Interviewer: What surface does the binder cover?

Designer: A patch of loops and strands, edged by a little helix, on a DUF427 domain-containing protein from Alphaproteobacteria. The binder is a nanobody. Every structure here, and every gain, loss or lack of change, is a computational estimate rather than a measurement.

Interviewer: The target sequence is MRKKIEAAKANGYRIDLTPHIGWARVSWRGQVIAESDQALVLNETRHNPVIYFPRADAQMSLMQRTAHRSHCSFKGDASYFSLVAGESRAENAVWSYENPISEVAGIKDHLAFYTKAMGADFGIEVEA

The starting nanobody is EVQLVESGGGLVQAGGSLRLSCVASGIILRGRTLAWYRQPPGNERDWVATIHETKTAYADSVKGRFTVSRDNAKNTLYLQMNSLEPEDTATYYCWDFRSEIWGQGTLVTVSS

Computed backbone of the complex, before any changes:
């Protein structure tokens, strides 16, 4: 694991966490799913920036853990959640690295959202 | 349609200054969190600076030299770059976290 990461970095791979400056809010079907002024931005080679929200700032009661999982060599294993609000569902729309590797340890107990999977009802808003 | 258009790039001597602009259309920049990223030739994209209202954050490599700002009346994001170094050579992109769109980029070349 560690030697793979060092080799990738020597070949231009980069991953870091930066603060999301200001207020961020995730809304879905008229529901606020997460809202935080402590969110983080994960910046990774060949990926768009991704906002990660602390679980403490999220409506976990609207989320159902699923059996879906994935693995990233440089972030660790991801667990997934579906969003459930009334009769609406967005399957596996939320992921979390519950045991992240040291480079991105700050995303432990944070959530990220699949914006495209959540459709037109999804929004990330920045408020003053 | 939503667009971000960067401009102001060019060739500059080390130690020089440039100001980049990112003009938005189809969206209003007020209230959004916006960022500058850069991609050096042959390398991957790096974060440079972020702004939300009056709050700003910078990558360590540009602190004290670069200033991000916004003019809401002109719907424009700016990056003032001072004391430029050859390592600042890159295509610079603006990014809107809310719409998740990039501009087309503007090339900055810093000669030694």
């Amino acid at each position: 694991m560690r030697k793979k990461i060092e080799a990738a970095k020597a070949n231009g791979y980069r991953i870091d966490l930066t603060p999301h400056i200001g207020w961020a809010r995730v809304s879905w079907r008229g529901q606020v799913i997460a809202e935080s002024d402590q969110a983080l931005v994960l910046n990774e080679t060949r990926h768009n920036p991704v906002i990660y929200f602390p679980r403490a700032d999220a409506q976990m009661s609207l989320m159902q853990r699923t059996a879906h999982r994935s693995h990233c060599s440089f972030k660790g294993d991801a667990s997934y959640f579906s969003l459930v609000a009334g009769e609406s569902r967005a399957e596996n729309a939320v992921w979390s690295y519950e045991n992240p590797i040291s480079e991105v340890a700050g995303i432990k107990d944070h959530l990220a959202f699949y914006t495209k999977a959540m459709g037109a009802d999804f929004g990330i808003e920045v408020e003053a | 349609e939503v667009q971000l258009v960067e401009s102001g790039g060019g060739l500059v001597q080390a130690g020089g200054s440039l100001r980049l602009s990112c003009v938005a259309s189809g969206i209003i920049l007020r209230g959004r969190t916006l960022a500058w990223y850069r991609q050096p030739p042959g390398n991957e994209r790096d974060w440079v600076a972020t702004i939300h209202e009056t709050k700003t954050a910078y990558a360590d490599s540009v602190k004290g030299r670069f200033t991000v700002s916004r003019d809401n009346a002109k719907n424009t994001l700016y990056l003032q770059m001072n004391s430029l170094e050859p390592e600042d050579t890159a295509t610079y992109y603006c990014w809107d976290f809310r719409s998740e769109i990039w501009g087309q980029g503007t090339l900055v070349t810093v000669s030694s």

Numbering is sequential along each chain, with no antibody scheme. What does p.Thr56Glu + p.Trp95Asp do to the nanobody?

Designer: Predicted binding is reduced. These mutations add negative charge to CDR2 and CDR3, two of its three binding loops. Neither the start nor this candidate has a reliable placement on the target, so contacts offer no explanation.

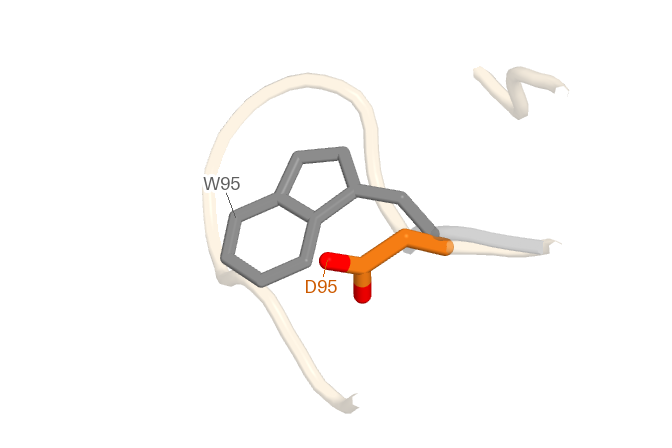
Position 95 in p.Trp95Asp, with the old binder overlaid on the new pose, old side chain gray, new orange, and no target residue (otherwise blue) near enough to draw. These views use one predicted model apiece and draw its polar contacts as dashes; the description keeps to bonds found in a majority of the models.

Interviewer: And p.Gly31Ala + p.Glu100Asn?

Designer: It is less likely to bind than the start, by the model. CDR1 loses a flexible glycine and CDR3 a charge, and the placement remains uncertain.

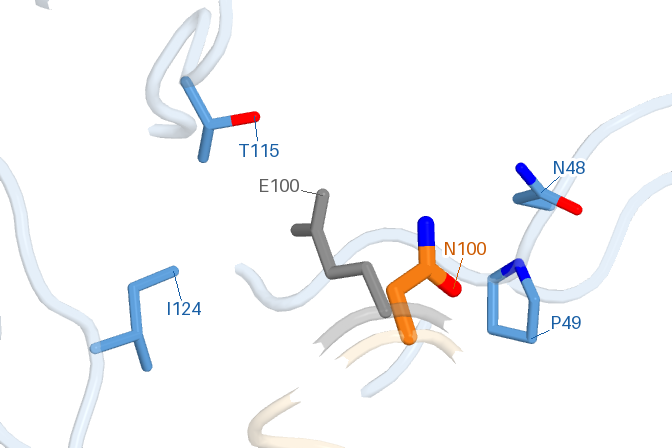
The p.Glu100Asn site with target Asn48, Pro49, Thr115 and Ile124.

Interviewer: What about p.Arg32Pro + p.Thr50Glu?

Designer: Predicted affinity decreases. Proline restricts the CDR1 backbone and glutamate adds charge to CDR2, but there is no dependable pose in which to judge either.

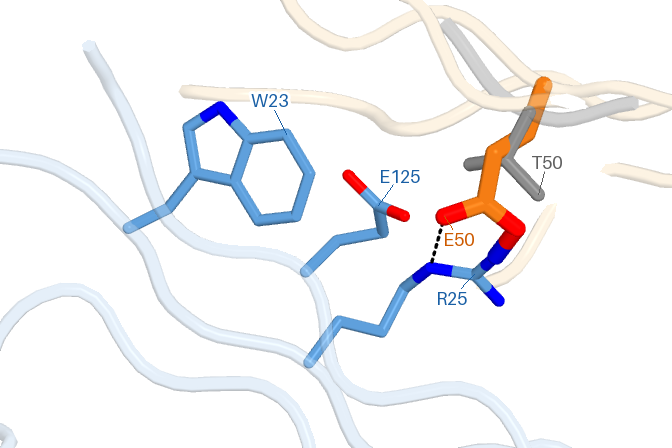
The p.Thr50Glu site with target Trp23, Arg25 and Glu125, the old binder overlaid on the new pose.

Interviewer: How does p.Gly31Tyr + p.Thr33Tyr + p.Arg98Leu fare?

Designer: Predicted binding is weaker. Two aromatic rings in CDR1 and a leucine in CDR3 offer more surface to bury, yet no clear pose emerges. The start remains the running best.

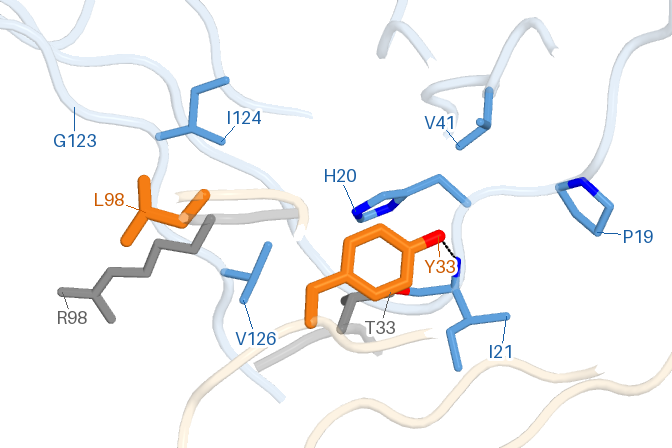
The p.Thr33Tyr + p.Arg98Leu sites with target residues including His20, Ile21, Val41 and Val126.

Interviewer: And p.Ile51Asn + p.Lys55Met?

Designer: The modelled interface improves greatly, and a defined pose appears. In CDR2, Met55 lies against target Ile21, a natural hydrophobic pairing. Asn51 has no consistent target contact, though it might influence the loop's shape. Neither can be credited alone, and both carry forward in the new running best.

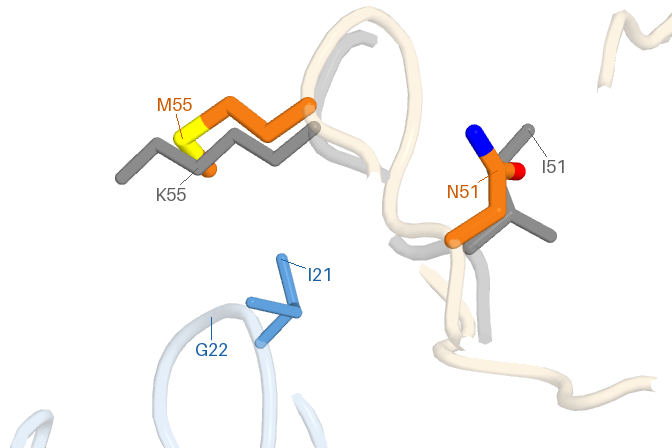
The p.Ile51Asn + p.Lys55Met sites with target Ile21 and Gly22.

Interviewer: From there, what does p.Arg30Glu + p.Met55Lys + p.Arg98Gly do?

Designer: Predicted affinity falls sharply. Binder position 30 has no stable contact either way, and Lys55 still meets target Ile21. Arg98 rests against target Glu125, whereas Gly98 only grazes Ile124. Binder Thr33 also loses its packing with target Ile21, and binder Arg45 its hydrogen bond to the target's His47 backbone.

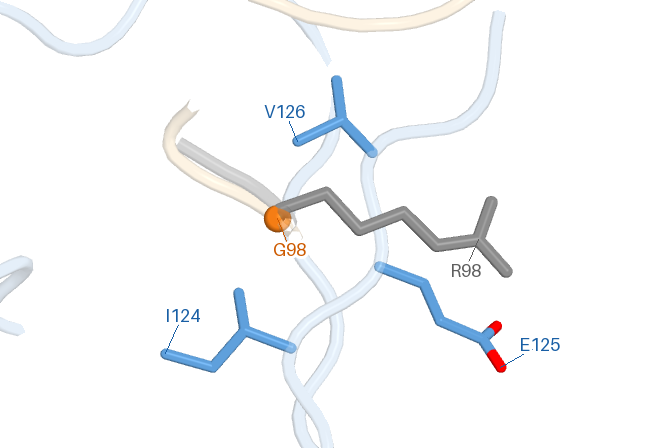
The p.Arg98Gly site with target Ile124, Glu125 and Val126.

Interviewer: What about p.Ala57Phe + p.Trp95Arg + p.Phe97Tyr?

Designer: By the model, it is far less likely to bind, and the pose becomes uncertain. In the running best, Ala57 touches target Ile21, Trp95 covers target Asn48 and Pro49, and Phe97 nestles against target His20, Val41 and Ile51. Added bulk, charge or a hydroxyl could each disturb these largely nonpolar contacts.

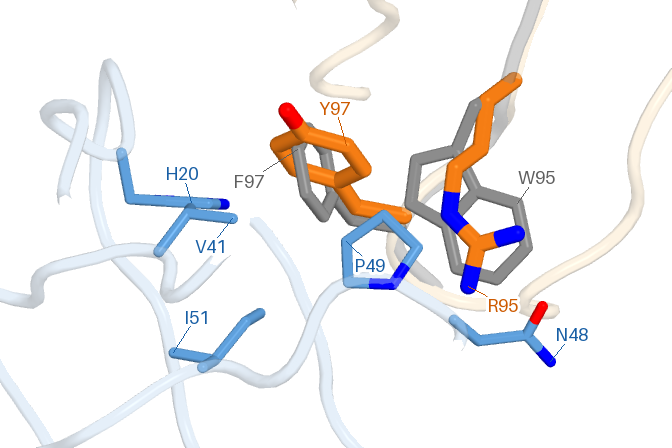
The p.Trp95Arg + p.Phe97Tyr sites with target His20, Val41, Asn48, Pro49 and Ile51, overlaid on the earlier pose.

Interviewer: And p.Thr50Tyr + p.Phe97Ser + p.Glu100Leu?

Designer: The modelled interface deteriorates badly, leaving no reliable pose. Tyrosine may crowd the spot where binder Thr50 meets target Ile21. Serine lacks the ring of Phe97, and leucine's side chain cannot replace the hydrogen bond from binder Glu100 to target Thr115.

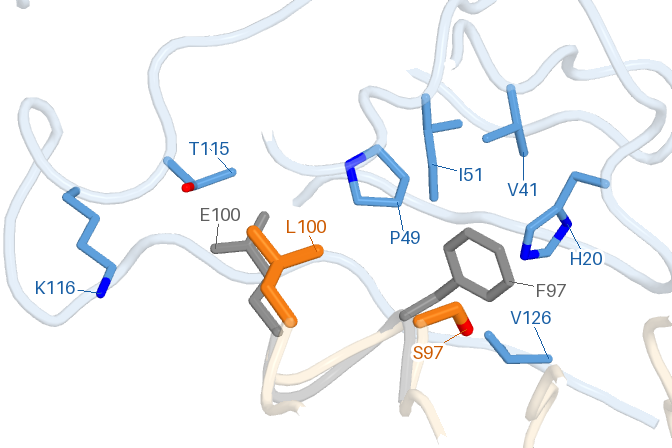
The p.Phe97Ser + p.Glu100Leu sites with target His20, Val41, Ile51 and Thr115, overlaid on the earlier pose.

Interviewer: How about p.Gly31Ala + p.Thr33Asn + p.Phe97Ser?

Designer: Predicted binding is much weaker, again without a settled placement. Binder Gly31 only skims the target's C-terminal end, but Thr33 contacts target His20, Ile21 and Val126 and hydrogen-bonds to the Ile21 backbone. Changing it along with Phe97 plausibly disturbs both neighbours of target His20.

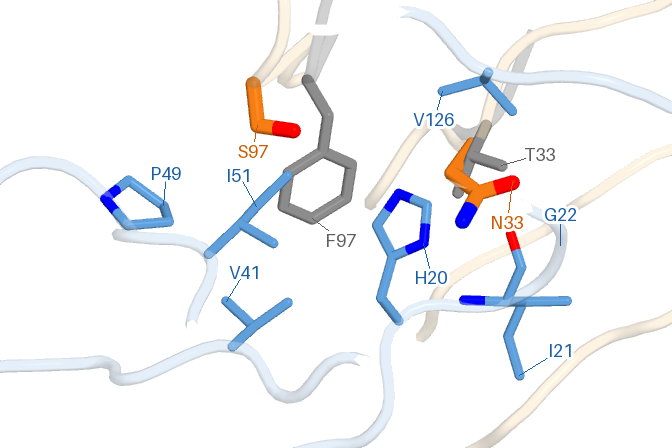
The p.Thr33Asn + p.Phe97Ser sites with target His20, Ile21, Val41 and Ile51, overlaid on the earlier pose.

Interviewer: And p.Arg32Val + p.Thr33Gln + p.Phe97Gly?

Designer: There is a large decrease in predicted affinity, and no trustworthy pose. Binder Arg32 has only a glancing contact with target Val126 to lose. Lengthening residue 33 and removing the ring at 97 seem likelier causes, though neither is isolated.

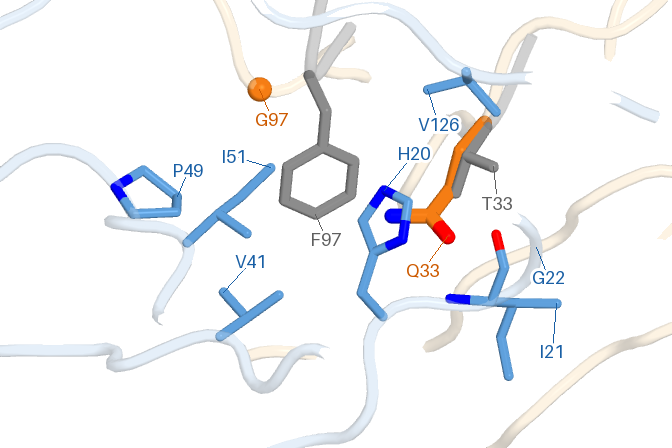
The p.Thr33Gln + p.Phe97Gly sites with target His20, Ile21, Val41 and Ile51, overlaid on the earlier pose.

Interviewer: What happens with p.Arg30Glu + p.Arg98Gly?

Designer: Predicted binding is greatly reduced. The nanobody takes a different pose, giving up the contact between Arg98 and target Glu125 while Gly98 forms a backbone hydrogen bond with target Asn48. Glu30 makes no lasting contact. Keeping Met55 evidently does not rescue this pair.

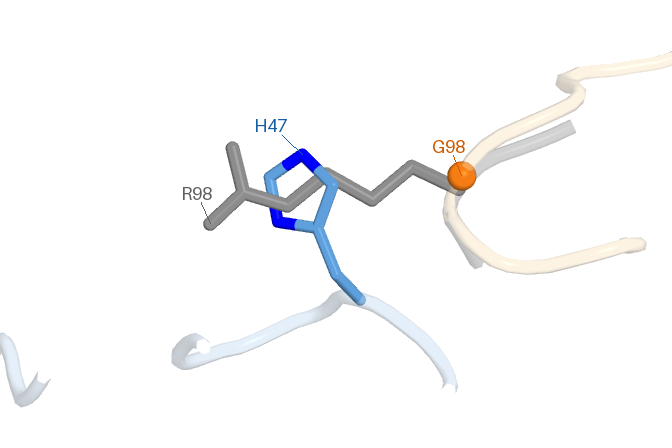
The p.Arg98Gly site with target His47, the old binder overlaid on the new pose.

Interviewer: And p.Ile28Thr + p.Met55Lys + p.Arg98Gly?

Designer: Predicted binding is much stronger, making this the running best with Asn51 retained. Position 28 in CDR1 has no regular target contact before or after. Lys55 meets target Ile21 as methionine does, probably through its hydrocarbon stem. Gly98 gives up target Glu125 and brushes Val126 and Ala128, while binder Glu100 gains contact with target Ala117.

The earlier candidate with Lys55 and Gly98 differs only at positions 28 and 30. That suggests Thr28 helps, Glu30 hurts, or both, for reasons the contacts don't reveal.

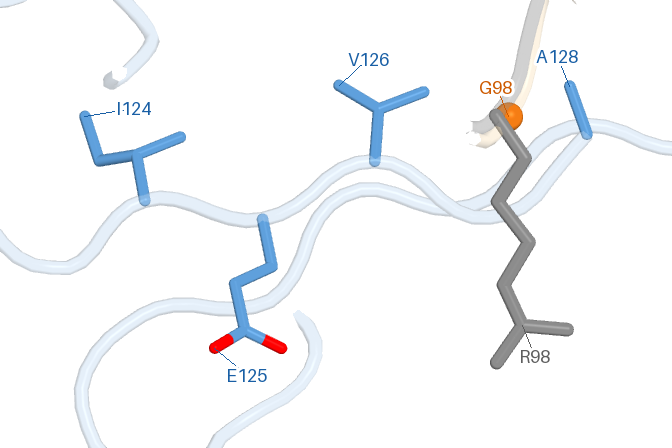
The p.Arg98Gly site with target Ile124, Glu125, Val126 and Ala128.

Interviewer: On that background, what does p.Thr33Lys + p.Lys55Gly do?

Designer: Predicted affinity drops steeply. Lys33 keeps the contact with target His20 and the bond to the Ile21 backbone, and reaches Gly22 and Trp23, but loses threonine's backbone hydrogen bond with target Ala128. Gly55 scarcely reaches target Ile21. Binder Phe97 gains target Ala128, while binder Arg45 and His52 lose their contacts with target His47 and Gly22. Extra contacts at one position need not improve the whole.

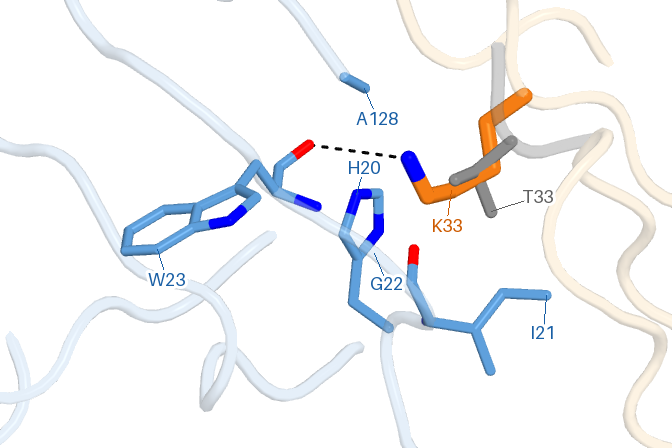
The p.Thr33Lys site with target His20, Ile21, Gly22, Trp23 and Ala128.

Interviewer: What about p.Thr56Asn + p.Phe97Val + p.Gly98Ser?

Designer: It is much less likely to bind, by the model, and its placement is unclear. Binder Thr56 has no steady contact and Gly98 only faint ones. Valine is hydrophobic, but may be too short to span target His20, Val41 and Ile51 as Phe97 does.

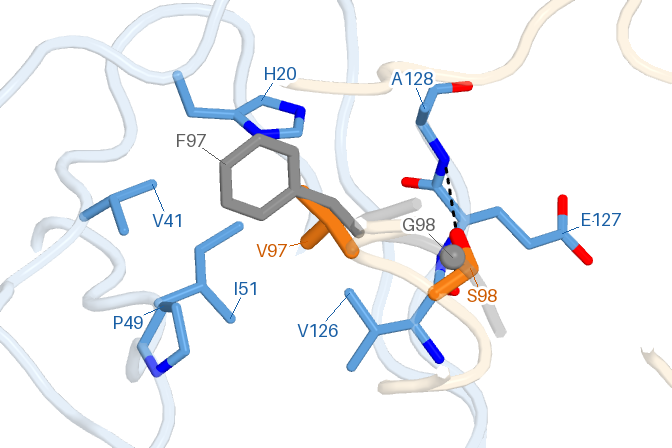
The p.Phe97Val + p.Gly98Ser sites with target His20, Val41, Ile51 and Val126.

Interviewer: And p.Arg32Tyr + p.Thr33Pro + p.Gly98Pro?

Designer: The modelled interface deteriorates severely, with no dependable pose. Binder Arg32 and Gly98 have only light contacts around target Ala128. Proline, however, lacks both the hydroxyl and the backbone NH of Thr33, which may cost hydrogen bonds, and it could distort either loop.

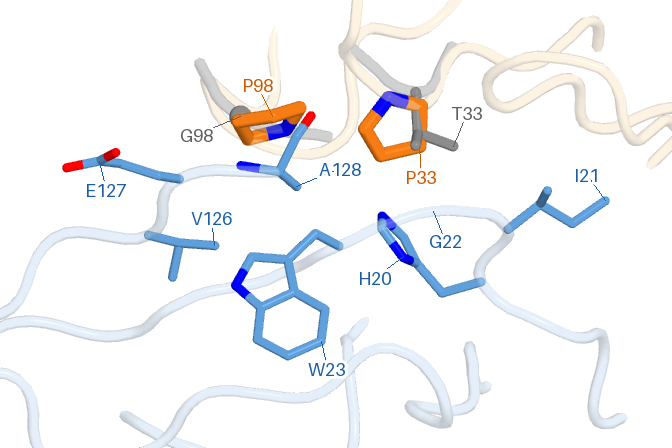
The p.Thr33Pro + p.Gly98Pro sites with target His20, Ile21, Val126 and Ala128, overlaid on the earlier pose.

Interviewer: How does p.Thr33Gln + p.Phe97Val fare?

Designer: Predicted binding is far weaker. Gln33 keeps the bond to the target's Ile21 backbone and adds one to His20, but loses the backbone link with Ala128. Val97 hardly reaches target His20 and leaves Val41 and Ile51, supporting the idea that it is too small. Binder Trp47 gains target Pro19, while binder His52 and Glu100 lose packing with target Gly22 and Thr115.

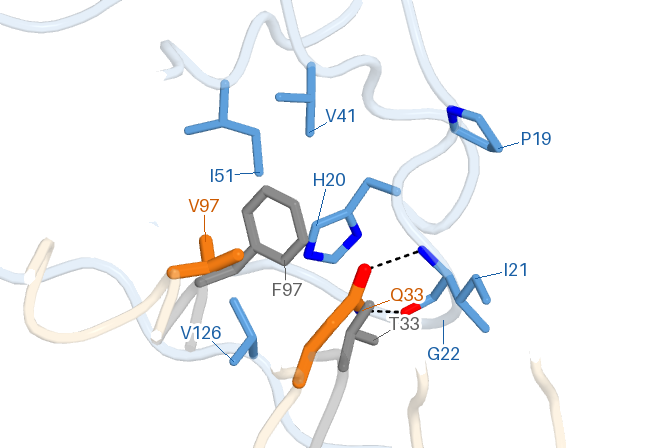
The p.Thr33Gln + p.Phe97Val sites with target His20, Ile21, Val41 and Ile51.

Interviewer: And p.Thr33Ala + p.Trp95Thr?

Designer: Predicted affinity decreases markedly, and the pose becomes unreliable. Alanine removes the hydroxyl of binder Thr33 beside target His20 and Ile21, and threonine probably cannot cover target Asn48 and Pro49 as the broad Trp95 ring does.

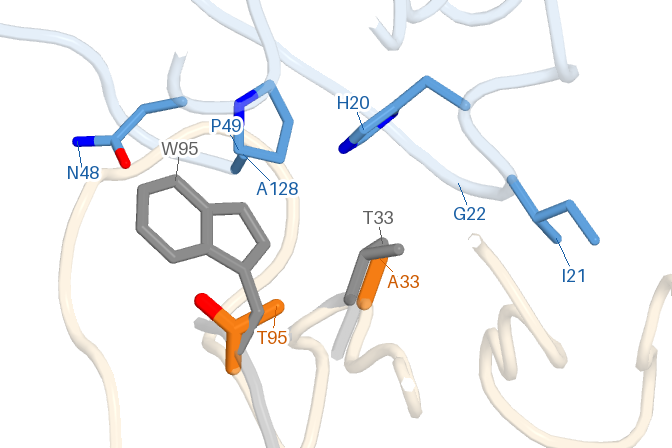
The p.Thr33Ala + p.Trp95Thr sites with target His20, Ile21, Asn48 and Pro49, overlaid on the earlier pose.

Interviewer: Which design is best overall?

Designer: The one carrying p.Ile28Thr + p.Ile51Asn + p.Arg98Gly, with Lys55 restored. Its interface is confidently modelled, and predicted binding is greatly improved over the start.

Its sequence is EVQLVESGGGLVQAGGSLRLSCVASGITLRGRTLAWYRQPPGNERDWVATNHETKTAYADSVKGRFTVSRDNAKNTLYLQMNSLEPEDTATYYCWDFGSEIWGQGTLVTVSS

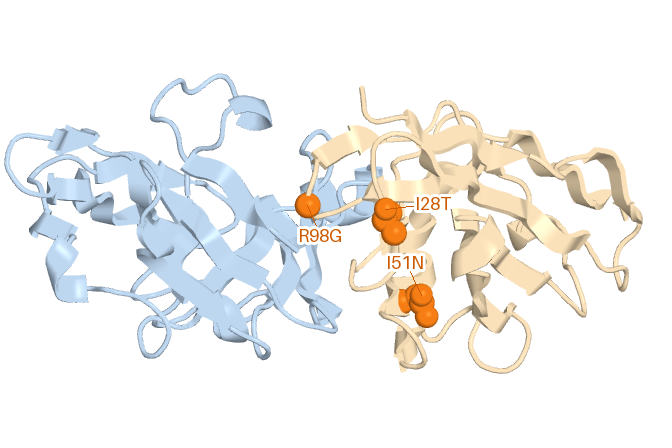
The whole final complex, target pale blue and binder pale orange, with side chains that differ from the start as orange spheres.

Interviewer: What does this target want from a binder?

Designer: The predictions favor aromatic rings in CDR3, with Phe97 against target His20, Val41 and Ile51, and Trp95 over target Asn48 and Pro49. They favor a compact threonine at 33, hydrogen-bonded to the target's Ile21 and Ala128 backbones. Binder Thr50, His52, Lys55 and Ala57 surround target Ile21 with packing surface, and binder Glu100 hydrogen-bonds to target Thr115.

The framework takes part too. Binder Glu44 and Asp46 form salt bridges with target Arg46 and Arg14, respectively, while binder Tyr37, Arg45 and Trp102 hydrogen-bond to target Asn43, His47 and Asn48. Those positions are never varied.

The predictions favor keeping Thr28, Asn51 and Gly98 together, although they touch the target little. They disfavor every candidate that introduces Glu30 or replaces Thr33, Trp95 or Phe97, though each carries several mutations, so blame for any single one remains an inference.